The target is the MmcQ protein.

Target sequence: MNRGELESFIVENFGVDADYPWARYPTHAVFRHGDNRKWFALIMDVPRNRLGLQGAEPLAVLNVKCDPFLIGSLREEPGCFPAYHMSKDTWITVALDGSVADGMIAMLLDMSYQLTASKTRGSRTK

Starting minibinder sequence: MSDKEKKKEIKKLEKEVEELLEEAKELTNQFKSPATRKDPQNAYELLKRLIRKSRKRIKDKSDLIDFLRLAVFLLKFFILIIEKAKKKEQ

Co-folded model of the target and the binder:
Amino acid sequence: MNRGELESFIVENFGVDADYPWARYPTHAVFRHGDNRKWFALIMDVPRNRLGLQGAEPLAVLNVKCDPFLIGSLREEPGCFPAYHMSKDTWITVALDGSVADGMIAMLLDMSYQLTASKTRGSRTK
Amino acid sequence: MSDKEKKKEIKKLEKEVEELLEEAKELTNQFKSPATRKDPQNAYELLKRLIRKSRKRIKDKSDLIDFLRLAVFLLKFFILIIEKAKKKEQ
Repeated sequence: MNRGELESFIVENFGVDADYPWARYPTHAVFRHGDNRKWFALIMDVPRNRLGLQGAEPLAVLNVKCDPFLIGSLREEPGCFPAYHMSKDTWITVALDGSVADGMIAMLLDMSYQLTASKTRGSRTK
Repeated sequence: MSDKEKKKEIKKLEKEVEELLEEAKELTNQFKSPATRKDPQNAYELLKRLIRKSRKRIKDKSDLIDFLRLAVFLLKFFILIIEKAKKKEQ
């Protein structure tokens, strides 16, 4: 899954648009819950060598919140890395270069969405 | 929860995980062409590997119950995604 496909998938399946909170990094996109404003996905362009890869070319990546029981195992998979920019204890970085199957990216997005959601969704407080 | 109740819940959840893994595998094999089948099958194998590796690392029964419930949830969601993708292939 490439970046454009991923952005479309997030909009279609979670009903949220990207925010671009950094003028200095206009391609860095944040997706957040409307009610609690927590981030559940971050799309970035990261130089490959910042991920321990060869070269300095930008690589599009997805950061998602991940259950602590899965982080250790997931980090061992090709195309998955210790979180870039986010807490390494609760987030994972995933390459958007096709090395990770689309179905797995969809799974990781849903997990992140659930982990960051308001517990009952009944907190519309009002 | 007592230790006896935890062991019973673990057995129940492990059976459910294995049934969902079998269902998910069967769905990925039902795509019509080898090209459209590859991504669902690769995603299935990765998800299965993550569940199995993570399960082995968990020793505490309460933690294992929490993890197995997560695994059930992830597998049910995966099945929904694959069913949607299979419908679009037709």

All structures here are computed models of the binder with its target, and all binding outcomes are predictions drawn from them, not measurements.

In the first design, A43Y makes the binder less sticky toward the target in the model. Ala43, on the binder's second helix, rests against target Gly103. Tyrosine adds a hydrogen bond to that glycine's backbone and reaches target Met104, but the binder shifts, and its Asp39 loses contacts with target Ala101 and Asp102. The ring probably needs more room than this close approach allows, and the starting design remains the parent sequence.

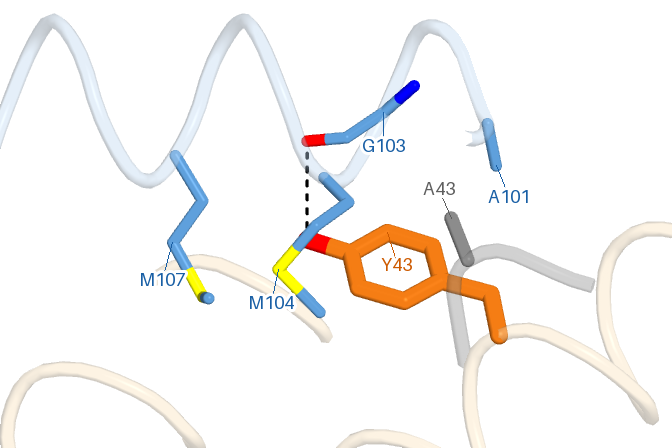
A43Y near target Gly103 and Met104, with the old side chain gray, the new one orange and target residues blue. The close-ups each come from a single predicted structure, whose polar contacts are dashed; the text counts only contacts that most of the models share.

Consider L50V, which improves predicted binding. On the second helix, Leu50 touches target Ser73, Leu74 and Met104. Valine keeps the Leu74 contact, and its backbone forms a hydrogen bond with Ser73. A shorter nonpolar side chain may let the helix settle more comfortably. L50V joins the parent sequence.

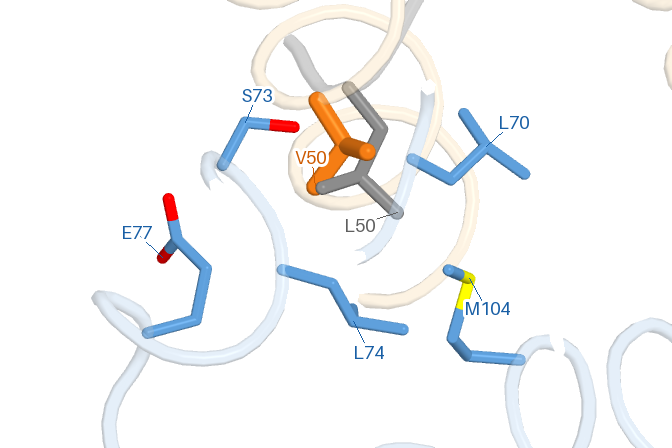
L50V beside target Ser73, Leu74 and Met104.

Set against this parent sequence, L46W is predicted to perform far worse. Leu46, on the second helix, lies against target Glu77 and Met104. Tryptophan keeps both, reaches target Leu74 and hydrogen-bonds to Glu77, yet binder Asp39 loses contacts with target Ala101 and Asp102. The bulky ring seems to gain local contact at a neighbor's expense, so leucine stays.

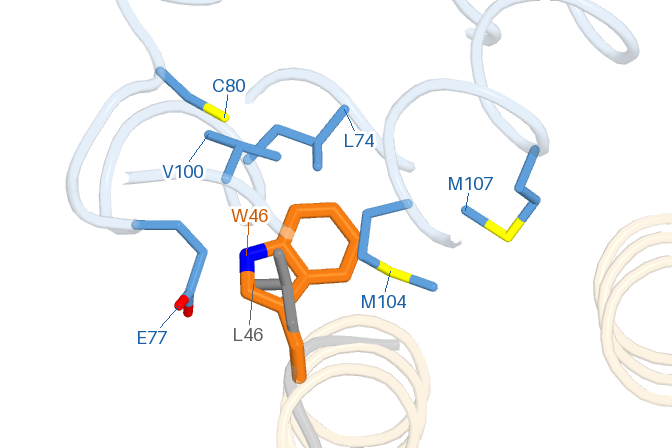
L46W among target Leu74, Glu77 and Met104.

D66W leaves the binder with much weaker predicted affinity. Asp66, on the third helix, has no steady target partner in the parent sequence, and the tryptophan design cannot be placed reliably on the target. The contacts do not explain this loss, and the mutation is dropped.

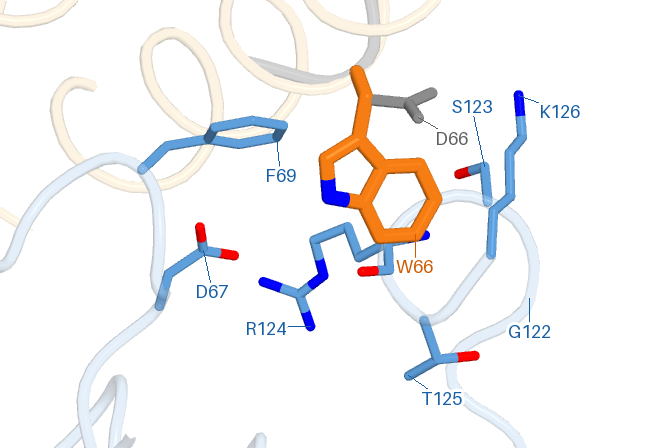
D66W laid onto the earlier pose, near target Asp67, Phe69 and Arg124.

Now take I81A, which badly hurts predicted binding. Ile81, on the third helix, meets target Ala106, whereas the alanine design has no dependable bound arrangement. Trimming the side chain to a methyl group plausibly removes nonpolar support for this end of the helix. Isoleucine stays.

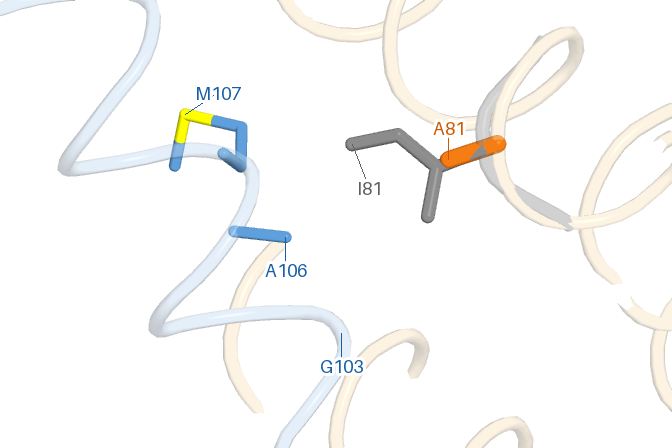
I81A laid onto the earlier pose, near target Gly103, Ala106 and Met107.

The L46F design falls short of the parent sequence in computed binding. Phenylalanine keeps leucine's partners, target Glu77 and Met104, and adds target Leu74, Cys80 and Val100. Elsewhere, binder Arg57 trades packing against target Ser73 for Gly72, and binder Ile81 leaves target Ala106. A rigid ring may disturb the wider fit even while touching more surface, and it is not kept.

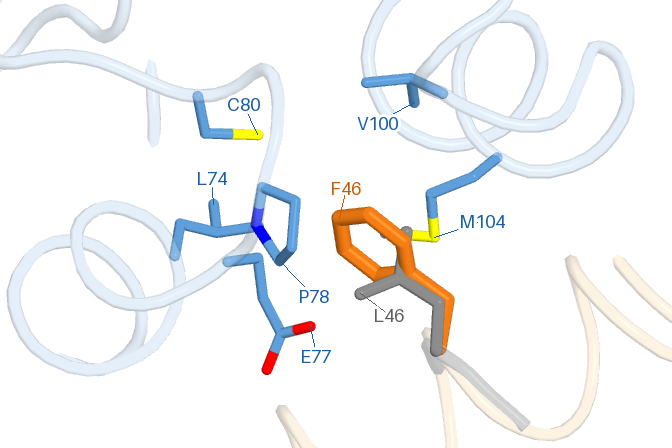
L46F among target Leu74, Glu77, Cys80, Val100 and Met104.

With D39H, the binder is expected to hold the target less tightly. Asp39, on the second helix, nestles against target Ala101 and Asp102 and hydrogen-bonds to the backbone of Asp102 and Gly103. With histidine the binder sits differently, and the new side chain only grazes target Phe69. Those backbone bonds appear to outweigh any repulsion between the aspartates, so Asp39 stays.

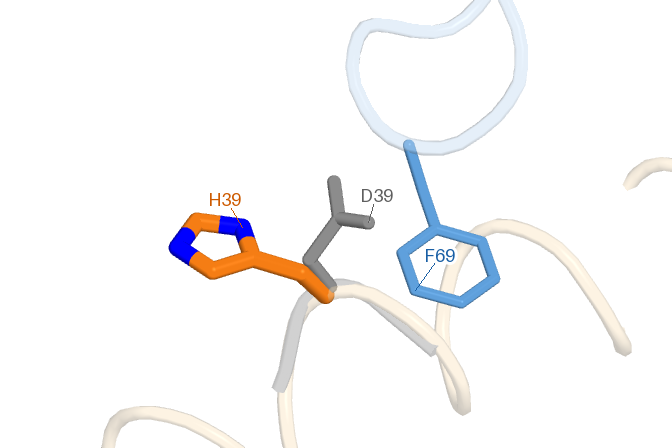
D39H with target Phe69, the old binder laid onto the new pose.

Let's turn to D39I, which sharply reduces predicted binding. The model finds no convincing placement for this design. Isoleucine's side chain cannot accept the hydrogen bonds that aspartate takes from the target backbone, which supports the idea that they anchor the binder. The parent sequence is unchanged.

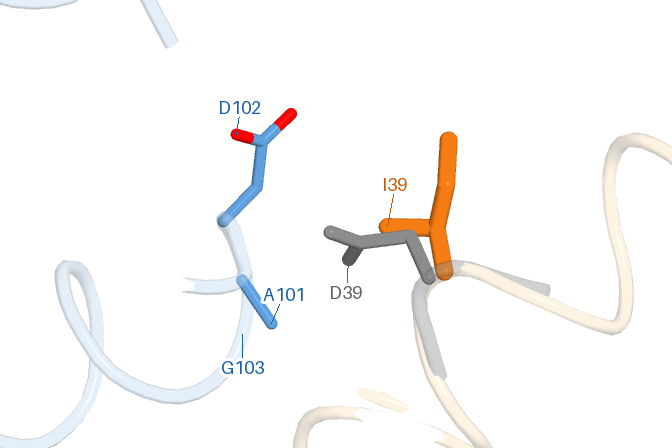
D39I laid onto the earlier pose, beside target Ala101, Asp102 and Gly103.

In predicted binding, D63I stands far below the parent sequence. Asp63, on the third helix, touches target Phe69. Isoleucine might seem a natural partner for an aromatic ring, but no trustworthy complex emerges. The old contact alone does not account for this, and aspartate is retained.

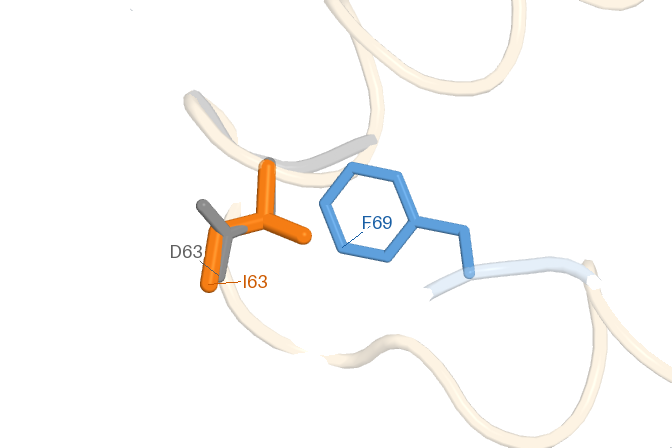
D63I laid onto the earlier pose, beside target Phe69.

L46M renders the modeled binder stickier toward the target. Methionine preserves leucine's contacts with target Glu77 and Met104 and extends to Val100, while binder Ala43 also gains contact with Met104. Its flexible, unbranched chain probably follows this largely nonpolar patch more easily than either ring does. L46M joins L50V in the parent sequence.

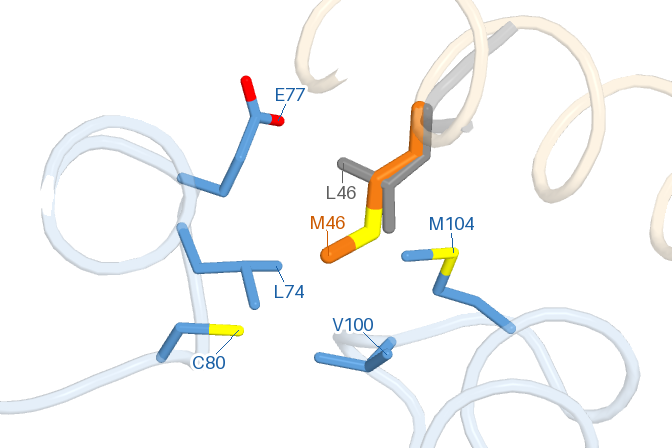
L46M among target Glu77, Val100 and Met104.

Next comes L70Y, which leaves predicted binding about the same. The binder's Leu70, on the third helix, touches the target's Asp67 and Leu70. Tyrosine keeps Asp67 but exchanges the target's leucine for its Arg124. The trade appears to be even, and the mutation is not carried forward.

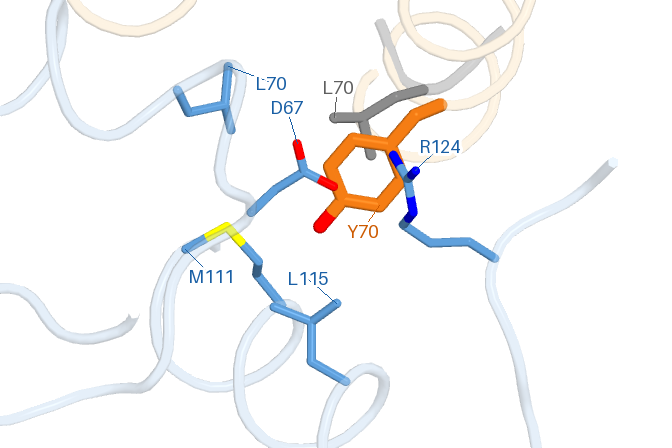
L70Y near target Asp67, Leu70 and Arg124.

The F77R design is predicted to outperform the parent sequence. Phe77, on the third helix, lies against target Met107 and Asp110. Arginine still touches the methionine and forms a salt bridge with the aspartate. A long side chain with a positive tip likely suits this border between nonpolar and acidic surface. F77R enters the parent sequence.

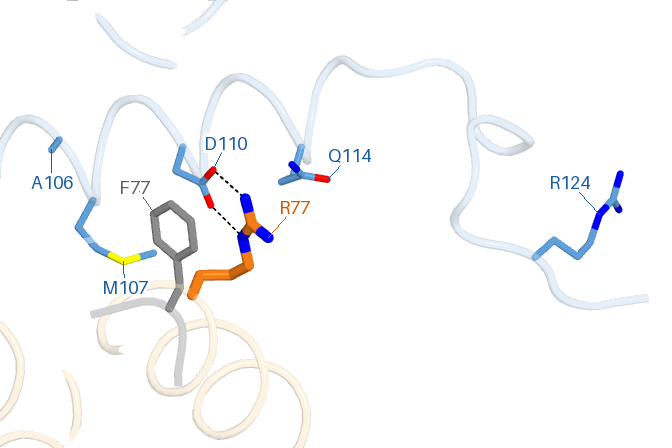
F77R beside target Met107 and Asp110.

M46Q greatly loosens the binder's predicted grip. Glutamine retains methionine's contacts with target Glu77 and Met104 but loses Val100. The two side chains are similar in length and flexibility, so the likely cost is placing a polar amide against nonpolar surface. Methionine stays.

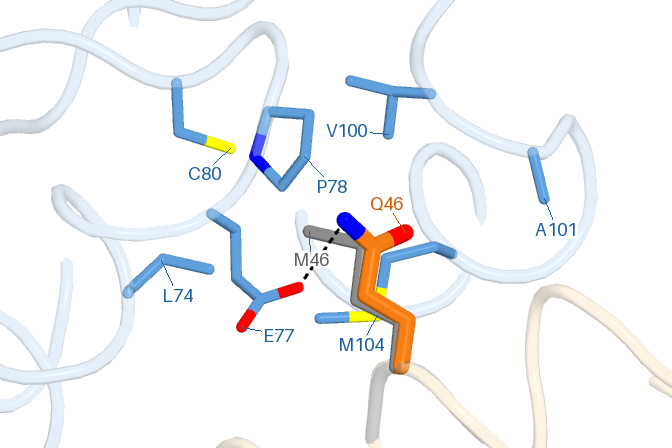
M46Q among target Glu77, Val100 and Met104.

Let's look at D63K, which makes little difference to predicted binding. Lysine touches target Phe69 as aspartate does. Binder Leu70 gains contact with that ring, while binder Arg57 loses a hydrogen bond to the backbone of target Gly72. Taken with D63I, this suggests that polarity, or avoiding isoleucine's branched shape, matters more than the sign of the charge. The parent sequence keeps Asp63.

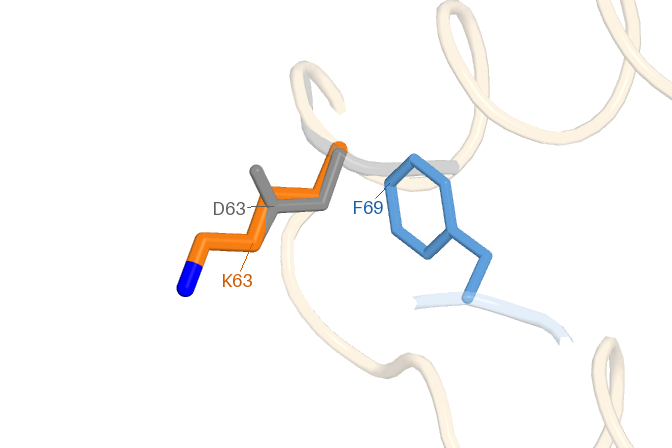
D63K beside target Phe69.

F67L roughly matches the parent sequence in computed binding. Phe67, on the third helix, contacts target Phe69 and Leu70, while leucine reaches only Phe69. A smaller nonpolar side chain seems sufficient here, but it brings no advantage and is not adopted.

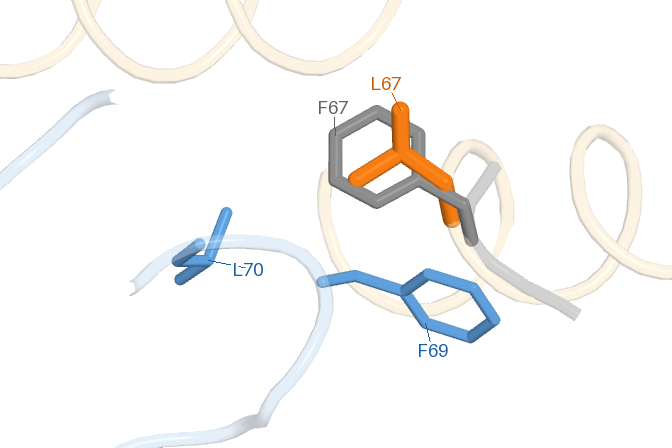
F67L beside target Phe69 and Leu70.

P40W gives the binder a tighter predicted hold on the target. Pro40, early in the second helix, has no steady target contact, whereas tryptophan lies against target Gly103. Binder Arg49 and Leu70 gain contact with target Glu77 and Phe69, respectively, while binder Arg77 and Ile81 part from target Met107 and Ala106. Glycine leaves its backbone exposed, which may suit a flat ring, though removing proline could also contribute. P40W is kept.

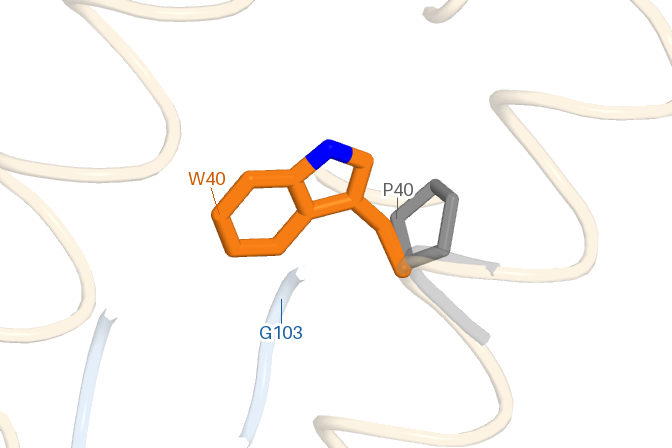
P40W beside target Gly103.

The best design overall combines P40W, L46M, L50V and F77R. It is predicted to bind far better than the starting design, and its interface is modeled with confidence.

Final sequence: MSDKEKKKEIKKLEKEVEELLEEAKELTNQFKSPATRKDWQNAYEMLKRVIRKSRKRIKDKSDLIDFLRLAVFLLKRFILIIEKAKKKEQ

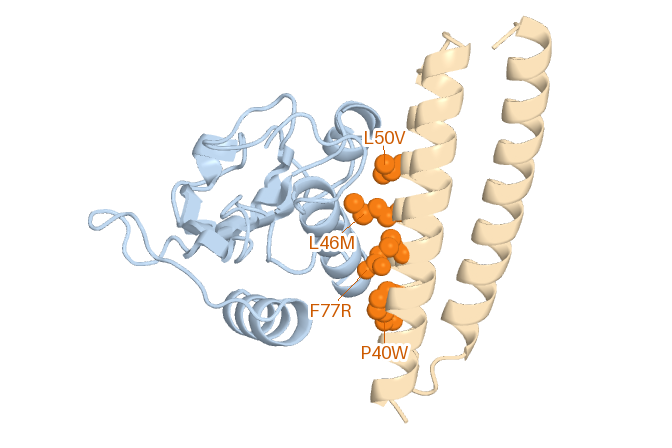
The whole final complex, with the target pale blue, the binder pale orange and the side chains that differ from the start as orange spheres.

On the binder's second helix, the predictions favor aspartate at 39 to hydrogen-bond with the backbone of target Asp102 and Gly103, with tryptophan at 40 and a small alanine at 43 against that glycine. Position 46 does best with flexible, nonpolar methionine reaching target Val100 and Met104, and position 50 with compact valine against target Leu74. Binder Arg49, Lys53 and Arg57 form salt bridges with the acidic patch at target Glu76 and Glu77, although no mutation tests their contribution.

On the third helix, the predictions favor arginine at 77 opposite target Asp110 and a substantial nonpolar side chain, isoleucine, at 81. The binder has more freedom around target Phe69, accepting aspartate or lysine at 63, phenylalanine or leucine at 67, and leucine or tyrosine at 70.

The models argue against histidine or isoleucine at binder position 39, tyrosine at 43, aromatic rings or a polar amide at 46, isoleucine at 63, tryptophan at 66 and alanine at 81. They favor side chains whose shape and polarity fit the local surface, since extra contacts alone do not ensure better predicted binding.